The target was a single-stranded DNA-binding protein from Phascolarctobacterium.

Target sequence: MNTIYLEGRLVKEPDIIWTESGICIANFKIAENVYAGKDEEGKPKYEPIFHKCVAFGPEAEKIGNDSKKGRIYKIKGTIIPNNYINKEGKKIYDFKFKAEFIEFGALPKQKTEKQPGKKEQAA

Starting antibody Fv, numbered sequentially along each chain: VH: QVQLVQSGAEVKKPGASVKVSCKASGYTFTHFYIQWVRQAPGQGLEWMGEIKPRNGKTEYTENFKDRVTMTRDTSTSTVYMELSSLRSEDTAVYYCARAVGISGGRSALNVWGQGTLVTVSS VL: DIQMTQSPSSLSASVGDRVTITCGASENYYTPVNWYQQKPGKAPKLLIYGTDNLKDGVPSRFSGSGSGTDFTLTISSLQPEDFATYYCQNSNKRPWTFGQGTKVEIK

All structures and binding effects below came from computation rather than measurement.

## Step 1

When heavy Lys52 to Leu, light Glu27 to Lys and light Asn28 to Leu were introduced, predicted binding loosened. Heavy Lys52, in CDR-H2, had formed a salt bridge with target Glu13, which leucine cannot do, while the light residues had only grazed the target. The variant could not be placed reliably, so the cause remained uncertain. The starting sequence remained the parent.

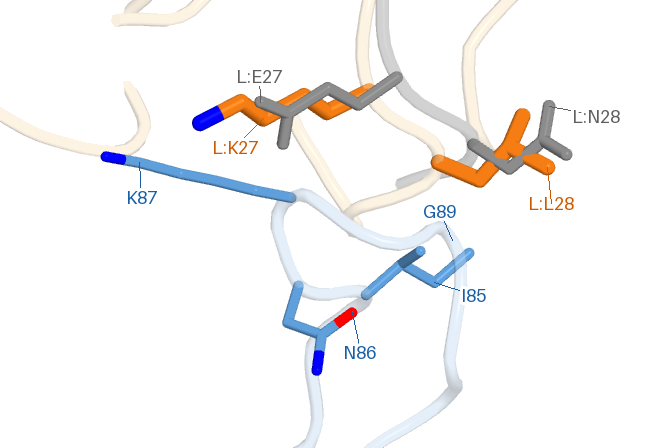
Light Asn28 to Leu and Glu27 to Lys, laid onto the parent's pose near target Ile85, Asn86 and Lys87, with old side chains gray, new ones orange and target residues blue. Only one of the repeated predictions is pictured each time, with dashes for its possible hydrogen bonds; some don't hold up in repeat predictions, and the text doesn't count them.

## Step 2

In the computational screen, heavy Tyr33 to Arg and Ile102 to Gln, with light Glu27 to Val and Tyr29 to Asn, were predicted to weaken binding. Heavy Tyr33 had rested against target Ile17, and light Tyr29 against target Ile85. Replacing these rings with polar groups may have cost hydrophobic contact, but no dependable pose emerged to show it. The changes were dropped.

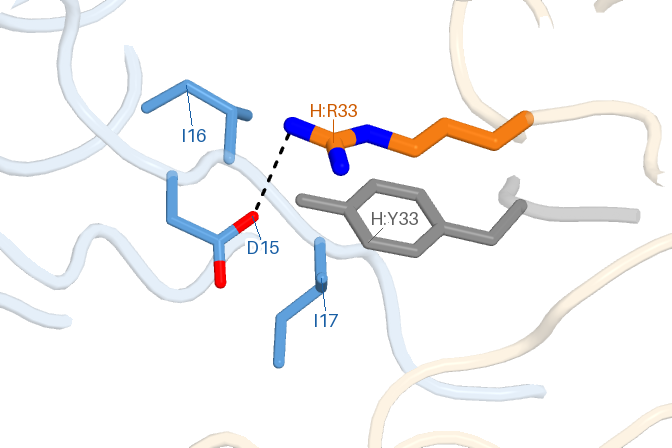
Heavy Tyr33 to Arg, with target Asp15, Ile16 and Ile17.

## Step 3

For the variant with heavy Arg54 to Tyr and Gly101 to Ser, plus light Glu27 to Tyr and Tyr29 to Thr, predicted affinity decreased. Heavy Gly101, in CDR-H3, had shared a backbone hydrogen bond with target Trp18, and light Tyr29 had covered target Ile85. The new binding mode was too uncertain to reveal which change mattered, and the parent sequence was kept.

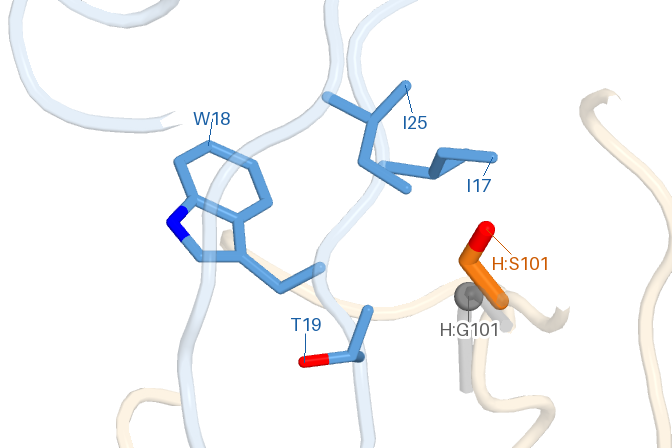
Heavy Gly101 to Ser, with target Ile17, Trp18, Thr19 and Ile25.

## Step 4

Heavy His31 to Arg, Gly105 to Glu and Arg106 to Tyr were expected to leave the complex about as stable as before. Heavy Arg31, in CDR-H1, preserved the packing on target Trp18 and added a backbone hydrogen bond to it. Heavy Glu105 formed a salt bridge with target Lys96, while position 106 still only skimmed target Ile17. The added bonds brought no evident benefit, and the parent sequence stood.

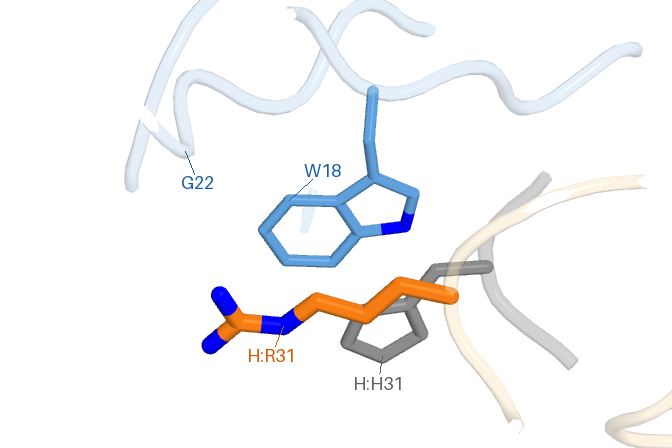
Heavy His31 to Arg, with target Trp18 and Gly22.

## Step 5

When heavy His31 to Arg and Phe32 to Tyr were applied with light Tyr29 to Gly and Tyr30 to Asn, predicted binding went up. Both heavy positions still lay against target Trp18, and Tyr32 added a hydrogen bond to the target Thr19 backbone, plausibly through its new hydroxyl. Heavy Lys52 gained a bond to the target Ile16 backbone, while heavy Val100 lost its packing on target Thr19.

The CDR-L1 changes gave up packing on target Ile85, with light Asn30 meeting target Asn83 instead, which suggested that the two tyrosines were dispensable. This variant became the parent sequence.

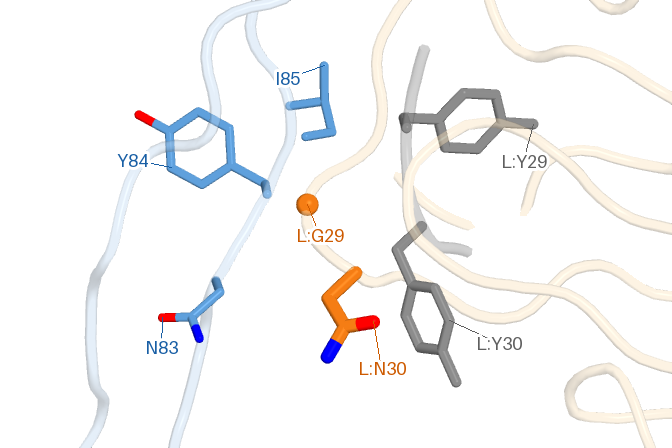
Light Tyr30 to Asn and Tyr29 to Gly, with target Asn83, Tyr84 and Ile85.

## Step 6

With heavy Lys52 to Pro and Gly101 to Ala, the binder was predicted to hold the target more tightly. Heavy Ala101 kept the backbone bond to target Trp18 and now packed against target Ile17, Trp18 and Thr19, its methyl probably filling space beside that strand. Heavy Pro52 made no lasting contact, but heavy Arg54 gained packing on target Ile16 and a bond to the target Gly64 backbone, and heavy Lys57 settled against target Glu13. Proline may have reshaped CDR-H2. Both changes were carried forward.

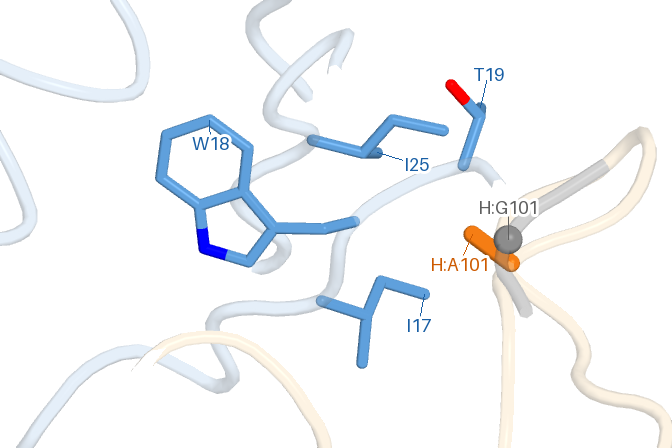
Heavy Gly101 to Ala, with target Ile17, Trp18, Thr19 and Ile25.

## Step 7

Introducing heavy Gly104 to Pro and Gly105 to Glu, with light Arg94 to Lys, gave tighter modelled binding. Heavy Gly104 had made no stable contact, whereas proline sat against target Ile25, Val54 and Phe56 and bonded through its backbone to target Asn27. Its rigid, nonpolar ring probably suited this hydrophobic patch.

Heavy Glu105 paired with target Lys96, although that bridge had brought no net gain in step 4. Light Lys94 stayed clear of the target, light Lys55 gained a salt bridge with target Glu20, and light Asn30 lost a bond to target Asn83. All three changes entered the parent sequence.

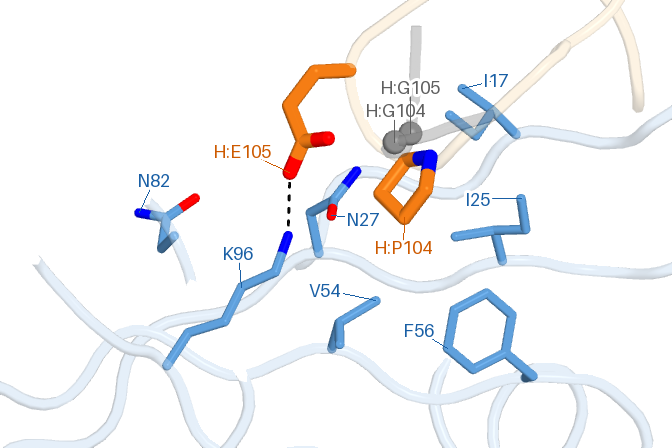
Heavy Gly104 to Pro and Gly105 to Glu, with target Ile25, Asn27, Val54, Phe56 and Lys96.

## Step 8

Heavy Pro104 to Phe and Glu105 to Ser, screened with light Gly29 to Tyr and Asn30 to Tyr, were predicted to weaken binding. Heavy Phe104 reached target Phe56 and Ile80 but no longer packed on Ile25 or Val54, and heavy Ser105 lost the bridge to target Lys96. Light Tyr30 gained contacts with target Tyr84, Ile85 and Lys91, which apparently did not compensate. The parent sequence was retained.

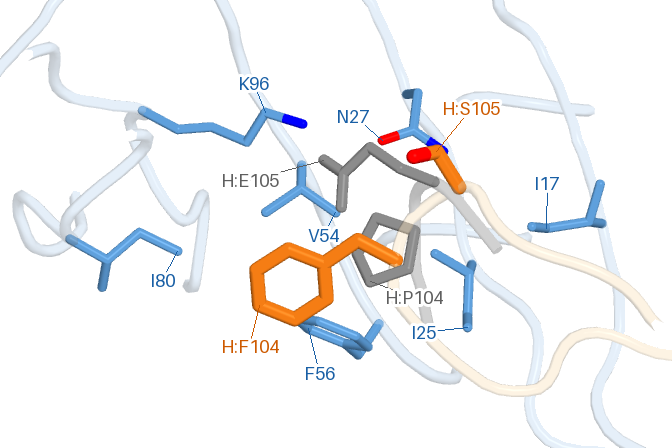
Heavy Pro104 to Phe and Glu105 to Ser, with target Ile25, Val54, Phe56, Ile80 and Lys96.

## Step 9

The computed affinity of the heavy Tyr33 to Arg and Asn55 to Ile variant decreased. Heavy Tyr33 had both hydrogen-bonded to target Asp15 and packed on target Ile17, while arginine offered only a salt bridge with Asp15. Heavy position 55 remained marginal, but neighbouring Arg54 lost its hold on target Glu13, Ile16 and Gly64. The new charge pair seemed a poor trade, and neither change was kept.

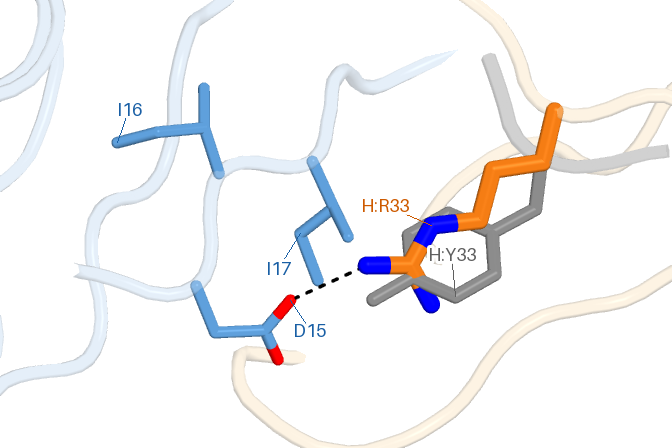
Heavy Tyr33 to Arg, with target Asp15, Ile16 and Ile17.

## Step 10

Heavy Ala101 to Gly and Pro104 to Asn were expected to weaken the complex greatly. Both positions kept their backbone bonds but lost their packing, on target Ile17 to Thr19 and on target Ile25, Val54 and Phe56 respectively. Heavy Tyr33 and Arg54 also lost contacts. This suggested that CDR-H3 needed nonpolar packing as well as backbone bonds. The variant was discarded.

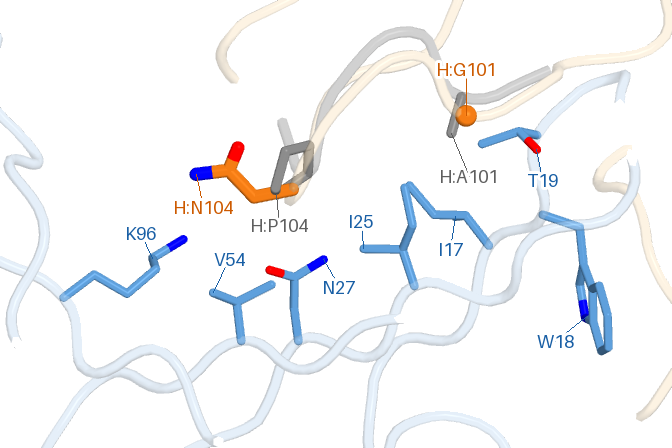
Heavy Pro104 to Asn and Ala101 to Gly, with target Ile17, Trp18, Thr19, Ile25, Asn27 and Val54.

## Step 11

When heavy Arg54 to Gln and Ser103 to Ile were applied, predicted binding fell sharply. Heavy Arg54 had formed a salt bridge with target Glu13, bonded to the backbones of target Pro14 and Gly64, and lain against target Ile16. The shorter, neutral glutamine kept only glancing contact, a likely source of the loss. Heavy Ile103 added no packing, and heavy Pro104 lost its bond to target Asn27. The parent sequence stayed in place.

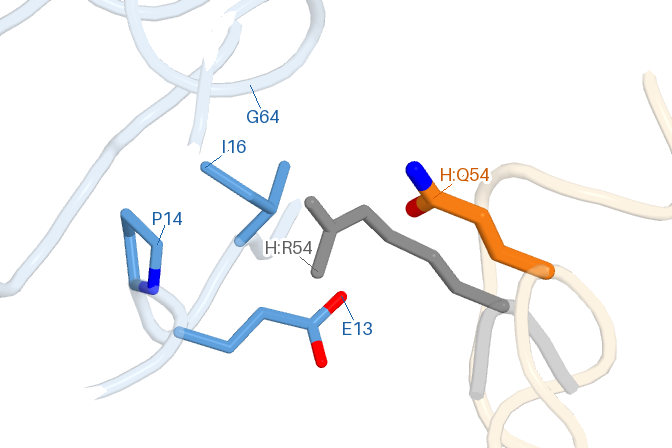
Heavy Arg54 to Gln, with target Glu13, Pro14, Ile16 and Gly64.

## Step 12

With heavy Arg31 to Phe and Tyr32 to Gly, the binder was predicted to hold the target far more loosely. Both original residues had leaned on target Trp18, and Tyr32 had also packed against and bonded to target Thr19. Removing that side chain was a plausible cause, though the variant had no trustworthy pose to support this. It was not adopted.

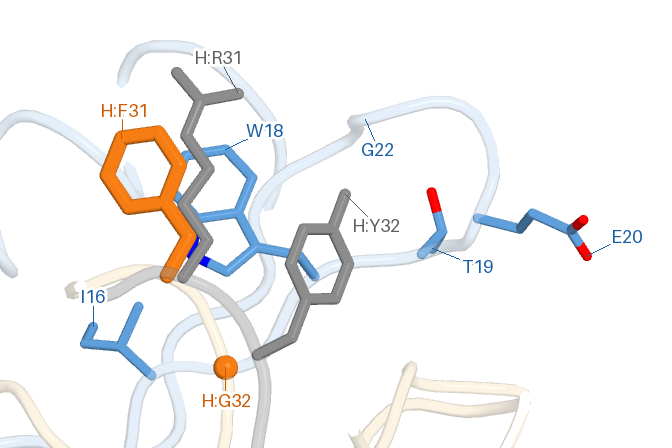
Heavy Arg31 to Phe and Tyr32 to Gly, with target Trp18, Thr19 and Glu20.

## Step 13

Introducing heavy Val100 to Phe and Pro104 to Ile, with light Asn30 to Trp and Lys55 to His, gave looser modelled binding. Heavy Phe100 extended its packing from target Glu20 to Thr19, and light Trp30 covered target Tyr84, Ile85 and Lys91. However, heavy Ile104 missed target Ile25, light His55 reduced the target Glu20 salt bridge to a hydrogen bond, and heavy Tyr33 released target Asp15. These losses apparently outweighed the added aromatic contact, and the parent sequence was kept.

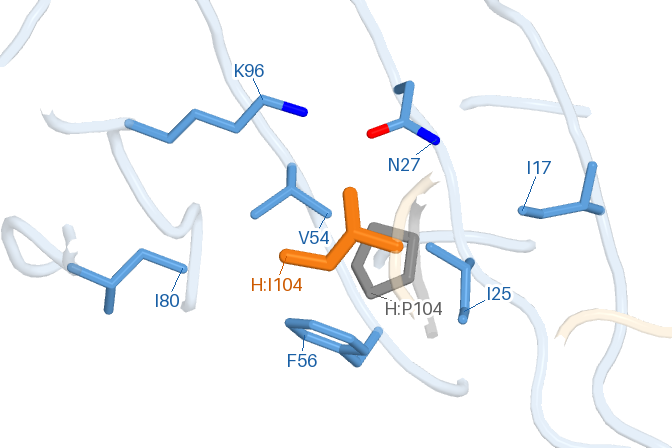
Heavy Pro104 to Ile, with target Ile25, Asn27, Val54 and Phe56.

## Step 14

In the screen, heavy Tyr33 to Leu, Asn55 to Ser, Pro104 to Ala and Asn110 to Thr were predicted to weaken binding. Heavy Leu33 lost target Asp15 and Ile17, and the smaller Ala104 packed only on target Phe56. Heavy Thr110 and light Lys55 both lost their bonds to target Glu20, while heavy Arg54 traded target Glu13 and Ile16 for Asn65. No single loss could be held responsible, and the changes were dropped.

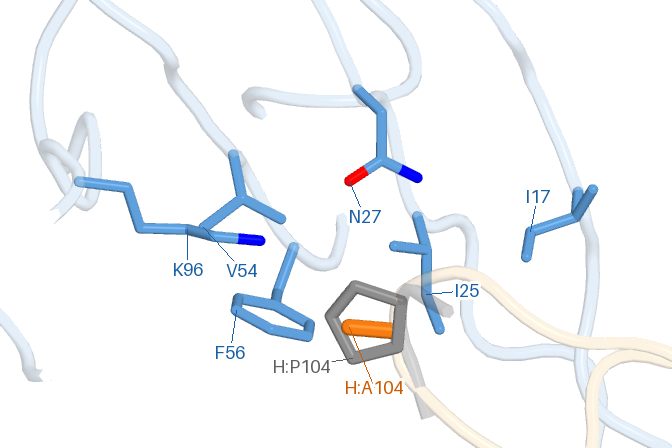
Heavy Pro104 to Ala, with target Ile25, Asn27, Val54 and Phe56.

## Step 15

For the variant with heavy Tyr33 to Phe, heavy Arg54 to Ile and light Gly29 to Leu, predicted affinity decreased. Heavy Phe33 lacked the hydroxyl to bond with target Asp15 and also left target Ile17. Heavy Ile54 kept none of arginine's contacts, and light Leu29 did not engage. Nonpolar groups seemed ill suited to the acidic target Glu13 and Asp15. The parent sequence was retained.

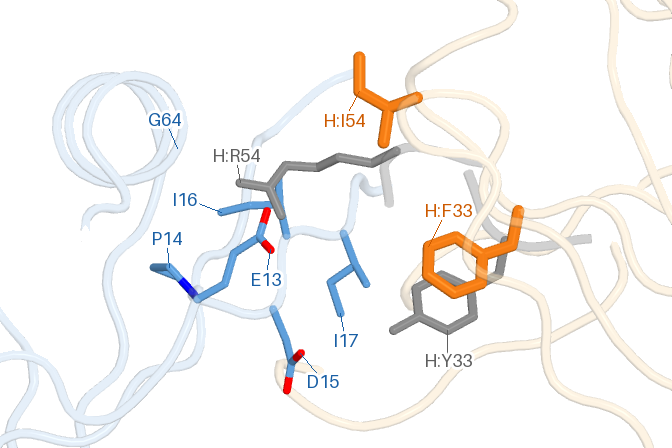
Heavy Arg54 to Ile and Tyr33 to Phe, with target Glu13, Pro14, Asp15, Ile16, Ile17 and Gly64.

## Step 16

Heavy Tyr32 to Lys and Lys57 to Arg were expected to weaken the complex markedly. Heavy Lys32 still lay against target Trp18 but lost both packing and bonding at Thr19. The links from heavy Tyr33 to target Asp15 and from light Lys55 to target Glu20 also disappeared. Heavy Arg57 kept the target Glu13 salt bridge and added packing, making position 32 the likelier cause. Neither change was kept.

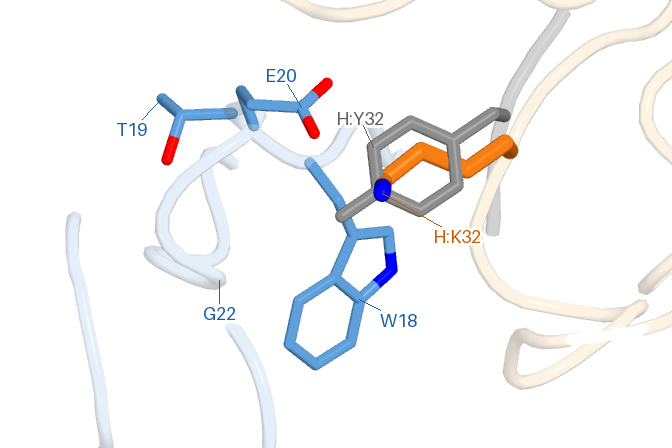
Heavy Tyr32 to Lys, with target Trp18, Thr19 and Glu20.

## Resulting design

The best design combined the changes from steps 5, 6 and 7. It was predicted to bind far better than the starting antibody, with moderate confidence in the modelled interface.

Final sequence: VH: QVQLVQSGAEVKKPGASVKVSCKASGYTFTRYYIQWVRQAPGQGLEWMGEIPPRNGKTEYTENFKDRVTMTRDTSTSTVYMELSSLRSEDTAVYYCARAVAISPERSALNVWGQGTLVTVSS VL: DIQMTQSPSSLSASVGDRVTITCGASENGNTPVNWYQQKPGKAPKLLIYGTDNLKDGVPSRFSGSGSGTDFTLTISSLQPEDFATYYCQNSNKKPWTFGQGTKVEIK

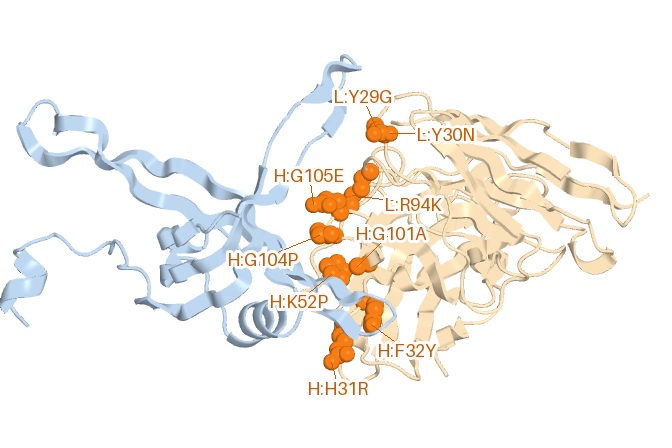
The whole final complex, with the target pale blue, the binder pale orange and side chains that differ from the start as orange spheres.

## What the predictions favored

Changes were always made in groups, so these preferences were inferences. Along the target strand from Asp15 to Thr19, the predictions favored tyrosines at heavy 32 and 33, each combining ring packing with a hydrogen bond, and a small nonpolar alanine at heavy 101. Heavy Arg31 added cover for target Trp18. On target Ile25, Val54 and Phe56, they favored proline at heavy 104, the only residue tried that packed on all three.

The surrounding charges called for complementary partners: heavy Arg54 and Lys57 for target Glu13, heavy Glu105 for target Lys96, and light Lys55 for target Glu20, which heavy Val100 and Asn110 also contacted.

The predictions argued against replacing either heavy tyrosine, removing the long, charged side chain at heavy 54, or stripping the nonpolar packing from heavy 101 and 104. Extra aromatic bulk in CDR-L1, near target Ile85, did not rescue variants that had lost these central contacts.